# Designing an antibody against tetrahydropyridine dicarboxylate N-acetyltransferase

The antibody in this example covers a patch of strands and adjoining loops in the C-terminal part of 2,3,4,5-tetrahydropyridine-2,6-dicarboxylate N-acetyltransferase. This surface mixes positively charged side chains with nonpolar ones and accessible backbone. All structures and binding outcomes described here come from computation, and none has been measured.

Target sequence: MAIYRLGDRTPELTPDCFIAEEATVIGRVAIGAEASVWPGAVLRGDIELIDIGPRSSVQDGTVMHTDPGCPLTVGEGVTIGHQATLHGCTIEDGALIGMQAIVLNRAVIGRNSLVGAGALITEGKTFPENSLILGAPAKRVRELTEDEIENLAKTAERYVCRARDYRENLVRIG

Starting antibody Fv: VH: EVQLVESGGGLVQPGGSLRLSCAASGFSISSYTMDWVRQAPGKGLEWVADVSLLMNLTIYNQRFKGRFTLSVDRSKNTLYLQMNSLRAEDTAVYYCARELEFDHVFEYWGQGTLVTVSS VL: DIQMTQSPSSLSASVGDRVTITCKASQDVDNDLAWYQQKPGKAPKLLIYSASTLQTGVPSRFSGSGSGTDFTLTISSLQPEDFATYYCQQDYEYPFTFGQGTKVEIK

Predicted structure:
């Protein structure tokens, strides 16, 4: 278990969250109810707060860090896909960050938005709710449909259930 | 030297098809986002579509609703625009353009190729 | 789609004049705005991107300003080669859109 205090900066972990043994969590990191952090993720809270809202997943190999004045806030029911890089940004409720996407300081991803795999969200860019966001540099392509938003919510719920299963049933045997 | 050379324009009847070509030299089209932009005679500019091979991503202006298709031949360093179900309002000069590395603005343009859709 | 509205549609000016062209976006486009110059029979030429950044090789008499919805292109001392049509373009979101153009004519 790689959960670290750095001086007075201690992670605040809700009892029913799941943190994989291979994840690394350092310092000023708050993890909400039923949230999950998956193998190989690195949450380095040595500068500003990294706040992971309830029922959100930080998936395998994702790296999170901050700069002075740029805290990292993840809302409720958010999916952060594999190997994403988030730095000092805000991800609002219900959003999905595609695998290998990069989201930089002071960017804001509006609620129920989808950031496509590999997208580059440059510093300070704000996207309204219900956006499809693609490319490098990423731009809003269109509004998501109701069915697409429902699928984002289903993905988040799936990870809540999967995290519960892992918390209850995962056993190291080597 | 960066160069973009469009070809394949001409006169076509409504409902017809054309394929435009943009031959690039001085750089690899695999490394930049490439666009088509058109201009009706005496009118302003209209963005048509872009493609990024690095991102494996192609985005179309929805006004053309499936009538136009972008493609790339990497071995010829050439961008194509397949235009189907052509209409009189598609009459324009079609430009191929290369974007700046970090902006969706058009740093280099070809000379354009004229497409005329008329009975 | 984001509409870009230029003012004026045309203007007449003399060599040496200060010329100002405005561009209004129908919504906030941050600083994601470019300016182009186009002469008859030619492709457009990029002048300014990111609202105020001068493209390489463009004379310093050209400058851009503004953010959000209101943008300005200024030519501090008009030269004979500057008589052309000028277009703004937003690259904030798809589809990328252009203003209708401003024609700068000799007085």
């Amino acid at each position: 278990m790689a959960i670290y205090r750095l001086g007075d900066r201690t992670p605040e972990l809700t009892p029913d969250c799941f943190i994989a043994e291979e994840a690394t969590v350092i310092g000023r990191v708050a993890i909400g109810a039923e949230a999950s952090v998956w193998p190989g993720a690195v949450l380095r809270g040595d500068i500003e707060l990294i706040d992971i809202g309830p029922r959100s997943s930080v998936q395998d190999g994702t790296v999170m860090h901050t700069d002075p004045g740029c805290p990292l806030t993840v809302g409720e029911g958010v999916t952060i896909g594999h190997q994403a890089t988030l730095h000092g940004c805000t991800i609002e409720d219900g959003a999905l960050i595609g695998m290998q996407a990069i989201v930089l300081n002071r960017a804001v991803i509006g609620r129920n938005s989808l950031v496509g795999a590999g997208a580059l969200i440059t510093e300070g860019k704000t996207f309204p709710e219900n956006s499809l966001i693609l490319g490098a540099p990423a731009k809003r392509v269109r509004e998501l449909t109701e069915d697409e938003i429902e699928n984002l919510a289903k993905t988040a719920e799936r990870y809540v259930c999967r995290a519960r299963d892992y918390r209850e049933n995962l056993v190291r045997i080597g | 030297e960066v160069q973009l050379v469009e070809s394949g324009g001409g006169l076509v009847q409504p409902g017809g098809s054309l394929r435009l070509s943009c031959a690039a030299s001085g750089f690899s089209i695999s490394s930049y986002t490439m666009d088509w932009v058109r201009q009706a005679p005496g009118k302003g500019l209209e963005w048509v579509a872009d493609v990024s091979l690095l991102m494996n991503l192609t985005i179309y202006n929805q006004r053309f609703k499936g009538r136009f298709t972008l493609s790339v031949d990497r071995s010829k360093n050439t961008l194509y625009l397949q235009m189907n179900s052509l209409r009189a309002e598609d009459t324009a000069v079609y430009y191929c353009a290369r974007e700046l590395e970090f902006d969706h603005v058009f740093e280099y343009w070809g000379q354009g190729t004229l497409v005329t859709v008329s009975s | 789609d984001i509409q870009m509205t230029q003012s004026p549609s045309s203007l007449s000016a003399s060599v040496g004049d200060r010329v100002t062209i405005t561009c209004k976006a129908s919504q906030d486009v941050d600083n994601d705005l470019a300016w182009y110059q186009q002469k008859p029979g030619k492709a457009p030429k990029l002048l300014i991107y990111s609202a105020s950044t001068l493209q390489t090789g463009v004379p310093s008499r050209f400058s851009g300003s503004g953010s959000g919805t209101d943008f300005t292109l200024t030519i501090s001392s008009l030269q004979p080669e500057d008589f052309a049509t000028y277009y703004c373009q937003q690259d904030y979101e798809y589809p990328f859109t252009f203003g209708q153009g401003t024609k700068v004519e000799i007085k």

Residues are numbered sequentially along each chain. Each variant is compared with the baseline, the best design so far, which at first is the starting antibody.

## The Lys139 to Val141 strand and nearby loops

Light-chain Tyr94, in CDR-L3, lies against target Lys139 and Val141, and its backbone forms a hydrogen bond with that of target Arg140. The mutation Y94W is predicted to be strongly deleterious. The variant has no reliable modelled binding arrangement, so its contacts cannot be described. One possibility is that the larger indole ring does not fit against the strand.

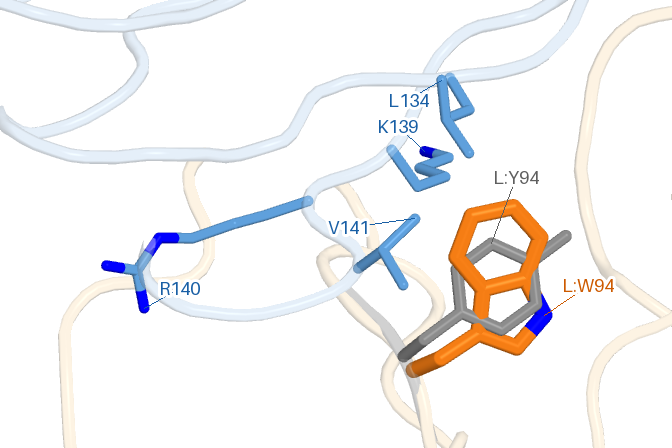
Light-chain Y94W beside target Leu134, Lys139, Arg140 and Val141, with the old side chain in gray, the new one in orange and target residues in blue. Only one of the repeated predictions is pictured each time, with dashes for its possible hydrogen bonds; the text counts only contacts that most of the models share.

Light-chain N31D places a negative charge in CDR-L1, where Asn31 has no persistent contact with the target. The change is predicted to be neutral. Asp31 also stays unengaged, which suggests that an added charge gains little without a partner.

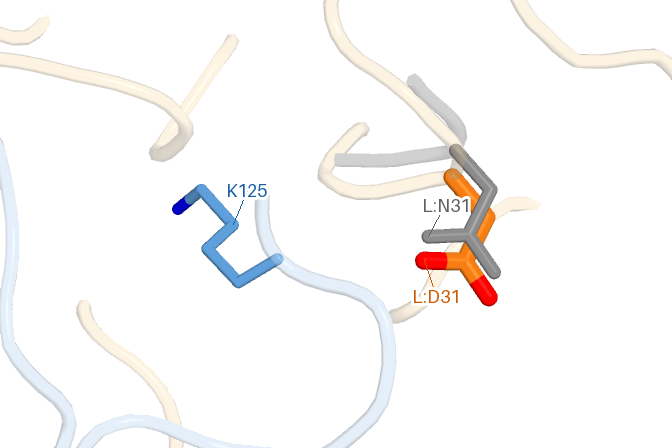
Light-chain N31D with target Lys125.

Light-chain Y94K replaces the ring that rests on target Lys139 and Val141 with a flexible, positive side chain. This variant ranks far lower, and its placement on the target is uncertain. Lysine lacks tyrosine's flat packing surface and may also be repelled by this basic strand.

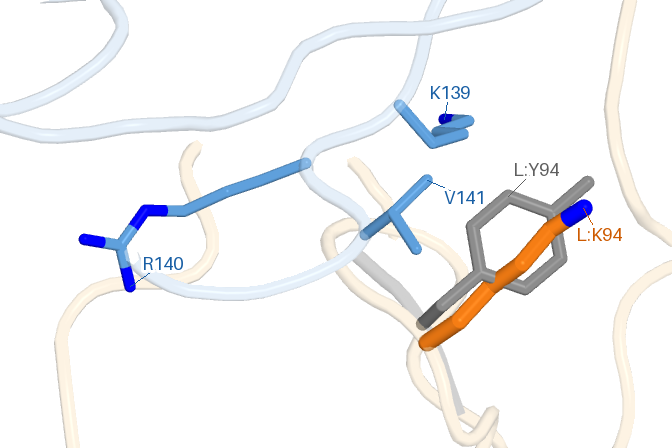
Light-chain Y94K with target Lys139, Arg140 and Val141.

In CDR-H2, heavy-chain Met55 nestles against target Gly118, Gly135 and Ala136. With M55Y, predicted binding is much weaker, and no dependable complex emerges. Methionine can bend to follow a surface made of such small residues, whereas a rigid ring probably cannot.

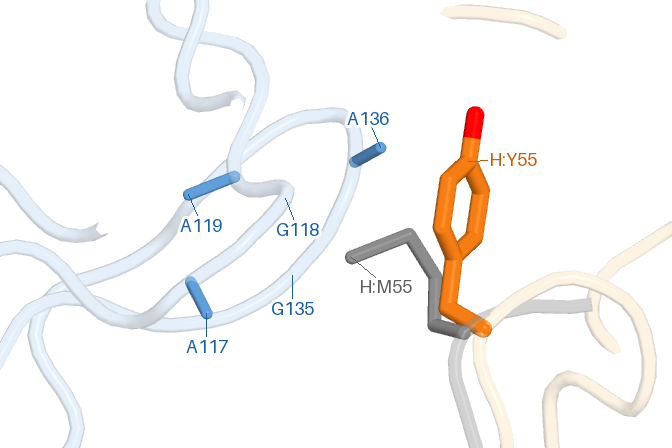
Heavy-chain M55Y with target Ala117, Gly118, Ala119, Gly135 and Ala136.

Light-chain Y94M offers target Lys139 and Val141 a flexible, nonpolar side chain in place of tyrosine. It is predicted to bind far worse, again without a well-defined complex. Since tryptophan, lysine and methionine all fare badly, the site seems to need tyrosine's particular shape, and neither aromatic nor hydrophobic character is enough.

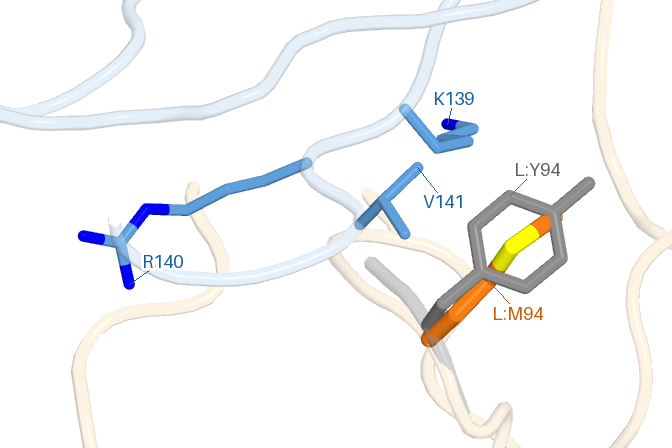
Light-chain Y94M with target Lys139, Arg140 and Val141.

## CDR-L3 around Lys139

Light-chain Asp91 engages target Lys139 through both a backbone hydrogen bond and a salt bridge. D91N, which removes the charge but preserves the shape, ranks about level with the baseline. Asn91 keeps the hydrogen bond and loses the salt bridge. The charge therefore appears dispensable, perhaps because light-chain Asp32 also pairs with Lys139.

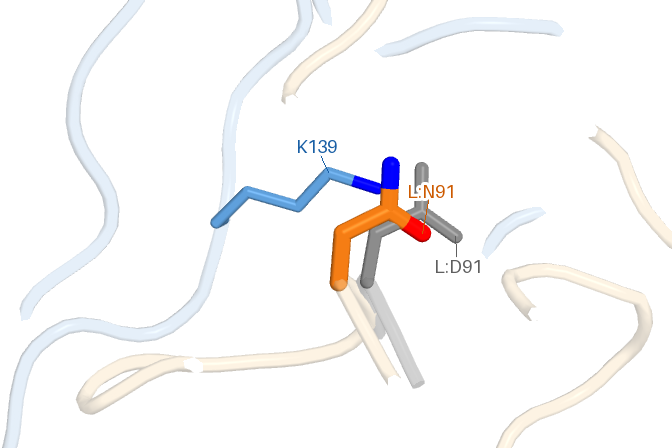
Light-chain D91N with target Lys139.

Light-chain D91Y exchanges the same partner of Lys139 for a large aromatic residue and is predicted to be harmful. The backbone hydrogen bond survives, but the salt bridge goes, and the losses spread. Heavy-chain Met55 leaves target Gly118, heavy-chain His104 loses its hydrogen bond to target Pro137, and light-chain Asp32 no longer pairs with target Lys125. The bulky ring may shift the antibody on the target.

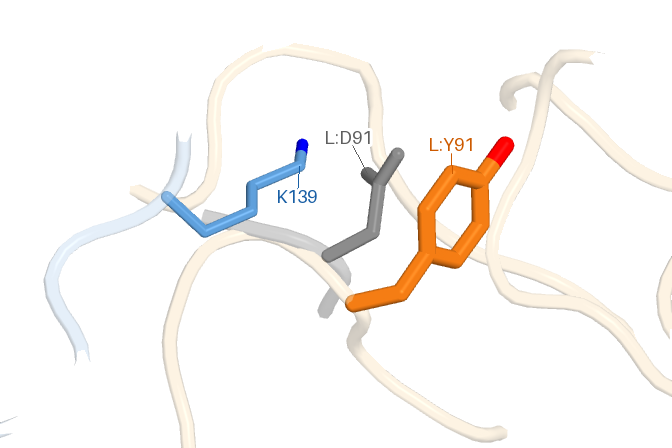
Light-chain D91Y with target Lys139.

Light-chain D91S puts a smaller polar residue in place of the aspartate facing Lys139. Predicted binding is weaker. Serine retains the backbone hydrogen bond without the salt bridge, just as asparagine does, so these contacts do not explain the difference. A side chain the size of aspartate may help to support the loop.

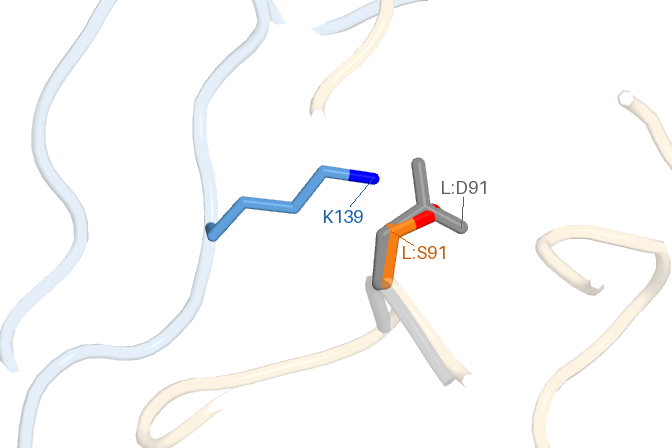
Light-chain D91S with target Lys139.

## Where CDR-L3 and CDR-H3 meet the target

Light-chain E93I/Y94W changes both Glu93, which leans on target Arg140, and the tyrosine lying over Lys139 and Val141. The variant ranks far lower and has no trustworthy bound structure. Y94W alone has a similar effect, so all we learn about isoleucine is that it does not rescue the tryptophan.

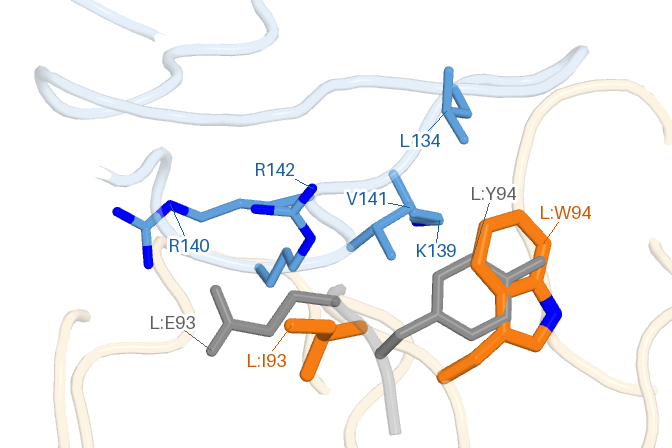
Light-chain E93I/Y94W with target Leu134, Lys139, Arg140, Val141 and Arg142.

The next variant combines heavy-chain H104M with light-chain Y92Q. His104, in CDR-H3, sits against target Pro137 and Lys139 and hydrogen-bonds to the Pro137 backbone, while Tyr92 hydrogen-bonds to the backbone of target Thr126. The pair is predicted to be strongly deleterious, leaving the binding geometry unresolved. Methionine cannot reproduce histidine's side-chain hydrogen bonding, but either mutation could be responsible.

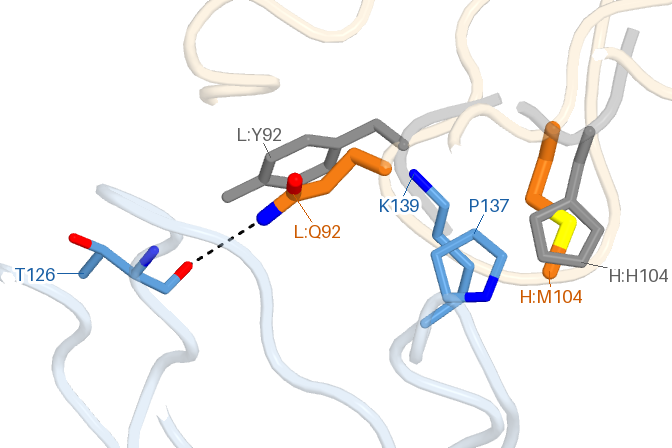
Heavy-chain H104M and light-chain Y92Q with target Thr126, Pro137 and Lys139.

Light-chain E93P introduces proline at the position that touches target Arg140. It is predicted to bind much worse, and no convincing complex is obtained. Besides removing an acidic side chain from a basic surface, proline restricts the backbone and could disturb the neighboring hydrogen bond from light-chain Tyr94 to Arg140.

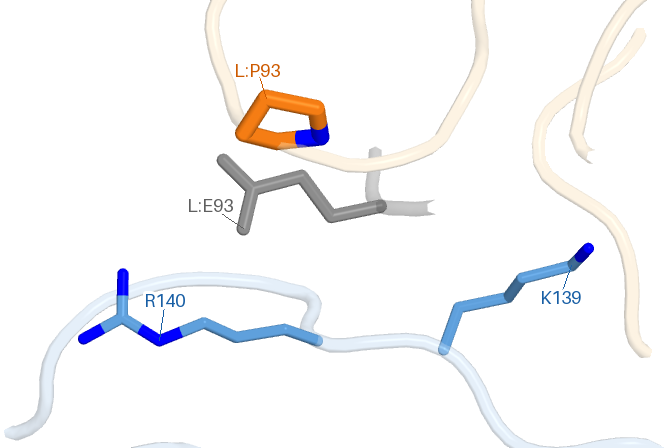
Light-chain E93P with target Lys139 and Arg140.

Heavy-chain Phe102, in CDR-H3, only grazes target Pro137. Removing its side chain with F102G is predicted to be beneficial, and this variant becomes the baseline. Gly102 is likewise marginal to the interface, and heavy-chain Met55 loses contact with target Gly118. The contacts do not account for the gain, although glycine may let the loop settle into a more favorable shape.

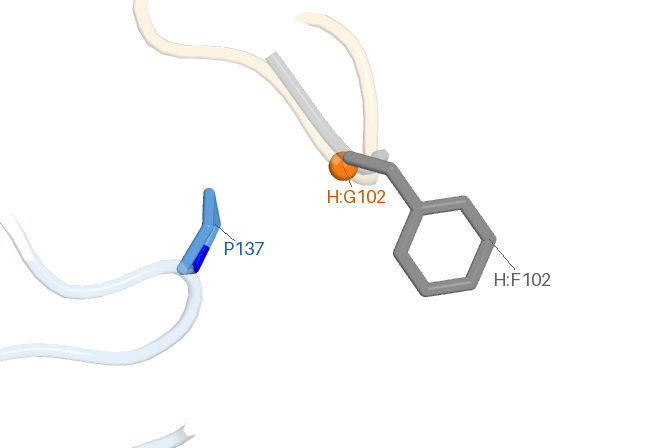
Heavy-chain F102G with target Pro137.

In this baseline, light-chain Tyr92 rests against target Lys125. The mutation Y92D is predicted to be harmless but brings no gain, so it is not kept. Asp92 forms a salt bridge with Lys125, and light-chain Asp30 regains one that it has in the starting design. Exposed ion pairs must compete with water, and these may merely offset the lost ring packing.

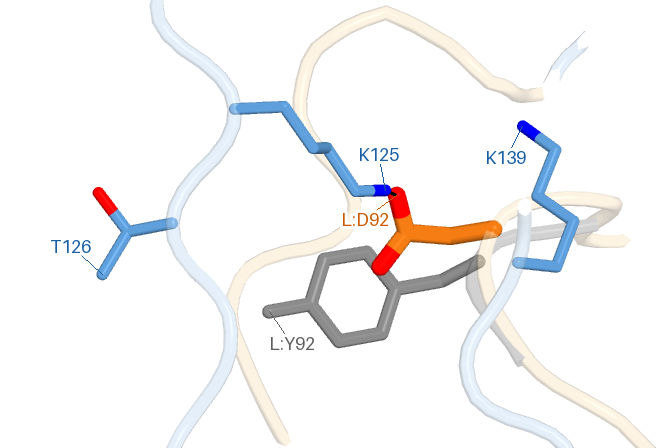
Light-chain Y92D with target Lys125, Thr126 and Lys139.

Light-chain Asp91 now holds target Lys139 only through the backbone hydrogen bond. Trimming it to a methyl group with D91A gives a variant that ranks lower, even though the hydrogen bond remains. Taken together, the mutations here suggest that the size and polar shape shared by aspartate and asparagine matter more than charge.

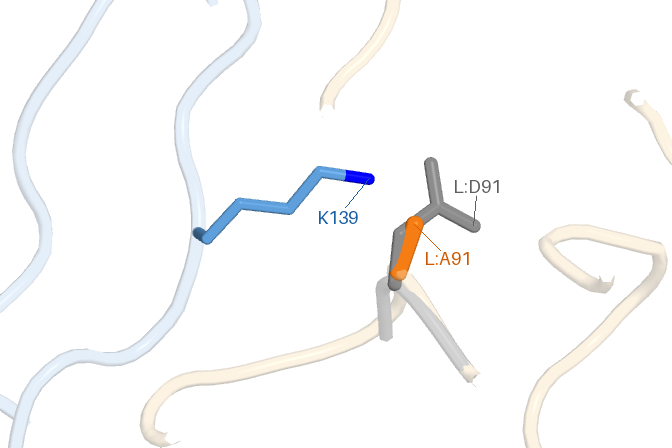
Light-chain D91A with target Lys139.

Heavy-chain H104E substitutes an acid for the histidine that contacts target Lys139 and bonds to the Pro137 backbone. Predicted binding is far weaker, with no reliable placement of the antibody. Glutamate might seem a good partner for lysine, but it has no ring to pack and, when charged, cannot donate a side-chain hydrogen bond to a backbone carbonyl.

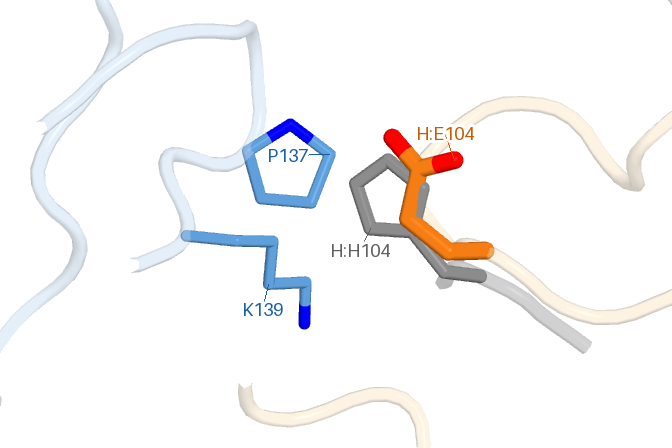
Heavy-chain H104E with target Pro137 and Lys139.

## The heavy-chain rim

Heavy-chain Leu54, in CDR-H2, makes no lasting contact with the target. L54K is predicted to be helpful and joins F102G in the baseline. Lys54 makes no lasting contact either, so the benefit is presumably indirect. A charged residue may suit this position better if it faces solvent.

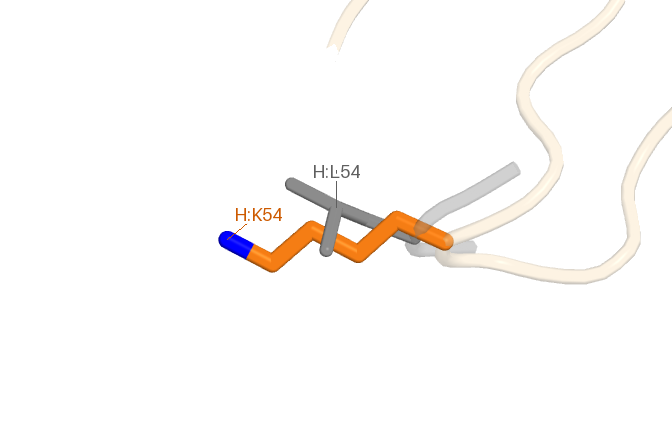
Heavy-chain L54K, with no target residue near enough to be drawn.

Heavy-chain S52N/D103T alters Ser52 in CDR-H2, which has no regular target partner, and Asp103 in CDR-H3, which just brushes target Pro137. The variant ranks higher, and both mutations are carried forward. Asn52 remains unengaged, Thr103 still only skims Pro137, and heavy-chain Met55 loses contact with target Ala136. These contacts do not explain the improvement, and neither mutation can be credited separately.

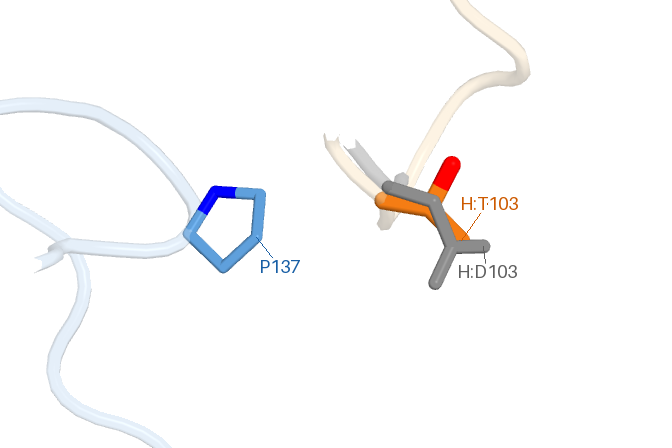
Heavy-chain D103T with target Pro137.

## The complete interface

The best design overall carries heavy-chain S52N/L54K/F102G/D103T with an unchanged light chain. It is predicted to bind far better than the starting antibody, and its interface is modelled with confidence.

Final antibody Fv: VH: EVQLVESGGGLVQPGGSLRLSCAASGFSISSYTMDWVRQAPGKGLEWVADVNLKMNLTIYNQRFKGRFTLSVDRSKNTLYLQMNSLRAEDTAVYYCARELEGTHVFEYWGQGTLVTVSS VL: DIQMTQSPSSLSASVGDRVTITCKASQDVDNDLAWYQQKPGKAPKLLIYSASTLQTGVPSRFSGSGSGTDFTLTISSLQPEDFATYYCQQDYEYPFTFGQGTKVEIK

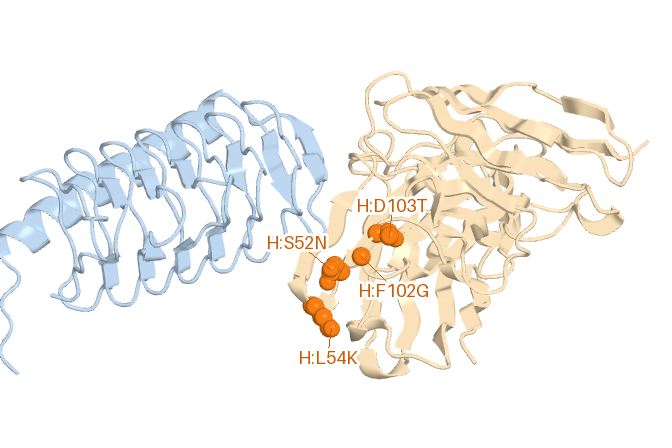
The final complex, with the target in pale blue, the antibody in pale orange and side chains that differ from the start as orange spheres.

The predictions favor a binder that fits closely along the target from Pro137 to Val141. Light-chain Tyr94 covers Lys139 and Val141 and pairs with the Arg140 backbone, while heavy-chain His104 supplies a ring and a hydrogen bond at Pro137. Light-chain position 91 does best with aspartate or asparagine, and flexible heavy-chain Met55 suits the surface at target Gly118 and Gly135.

Around these, heavy-chain Leu57 and Ile59 cover target Leu134, with Ile59 also reaching Val141, and light-chain Phe96 lies against Lys139. Light-chain Asp30 and Asp32 pair with target Lys125, and Asp32 also with Lys139. These supporting positions are not varied, so their tolerance is unknown.

The predictions argue against replacing light-chain Tyr94 or heavy-chain His104, and against tyrosine at heavy-chain 55, proline at light-chain 93, or much smaller or larger residues at light-chain 91. Added acids bring no predicted gain at the positions tried, despite the basic surface. What the predictions favor is keeping the central contacts and adjusting the heavy-chain loops beside them, with glycine at 102, lysine at 54, and asparagine at 52 together with threonine at 103.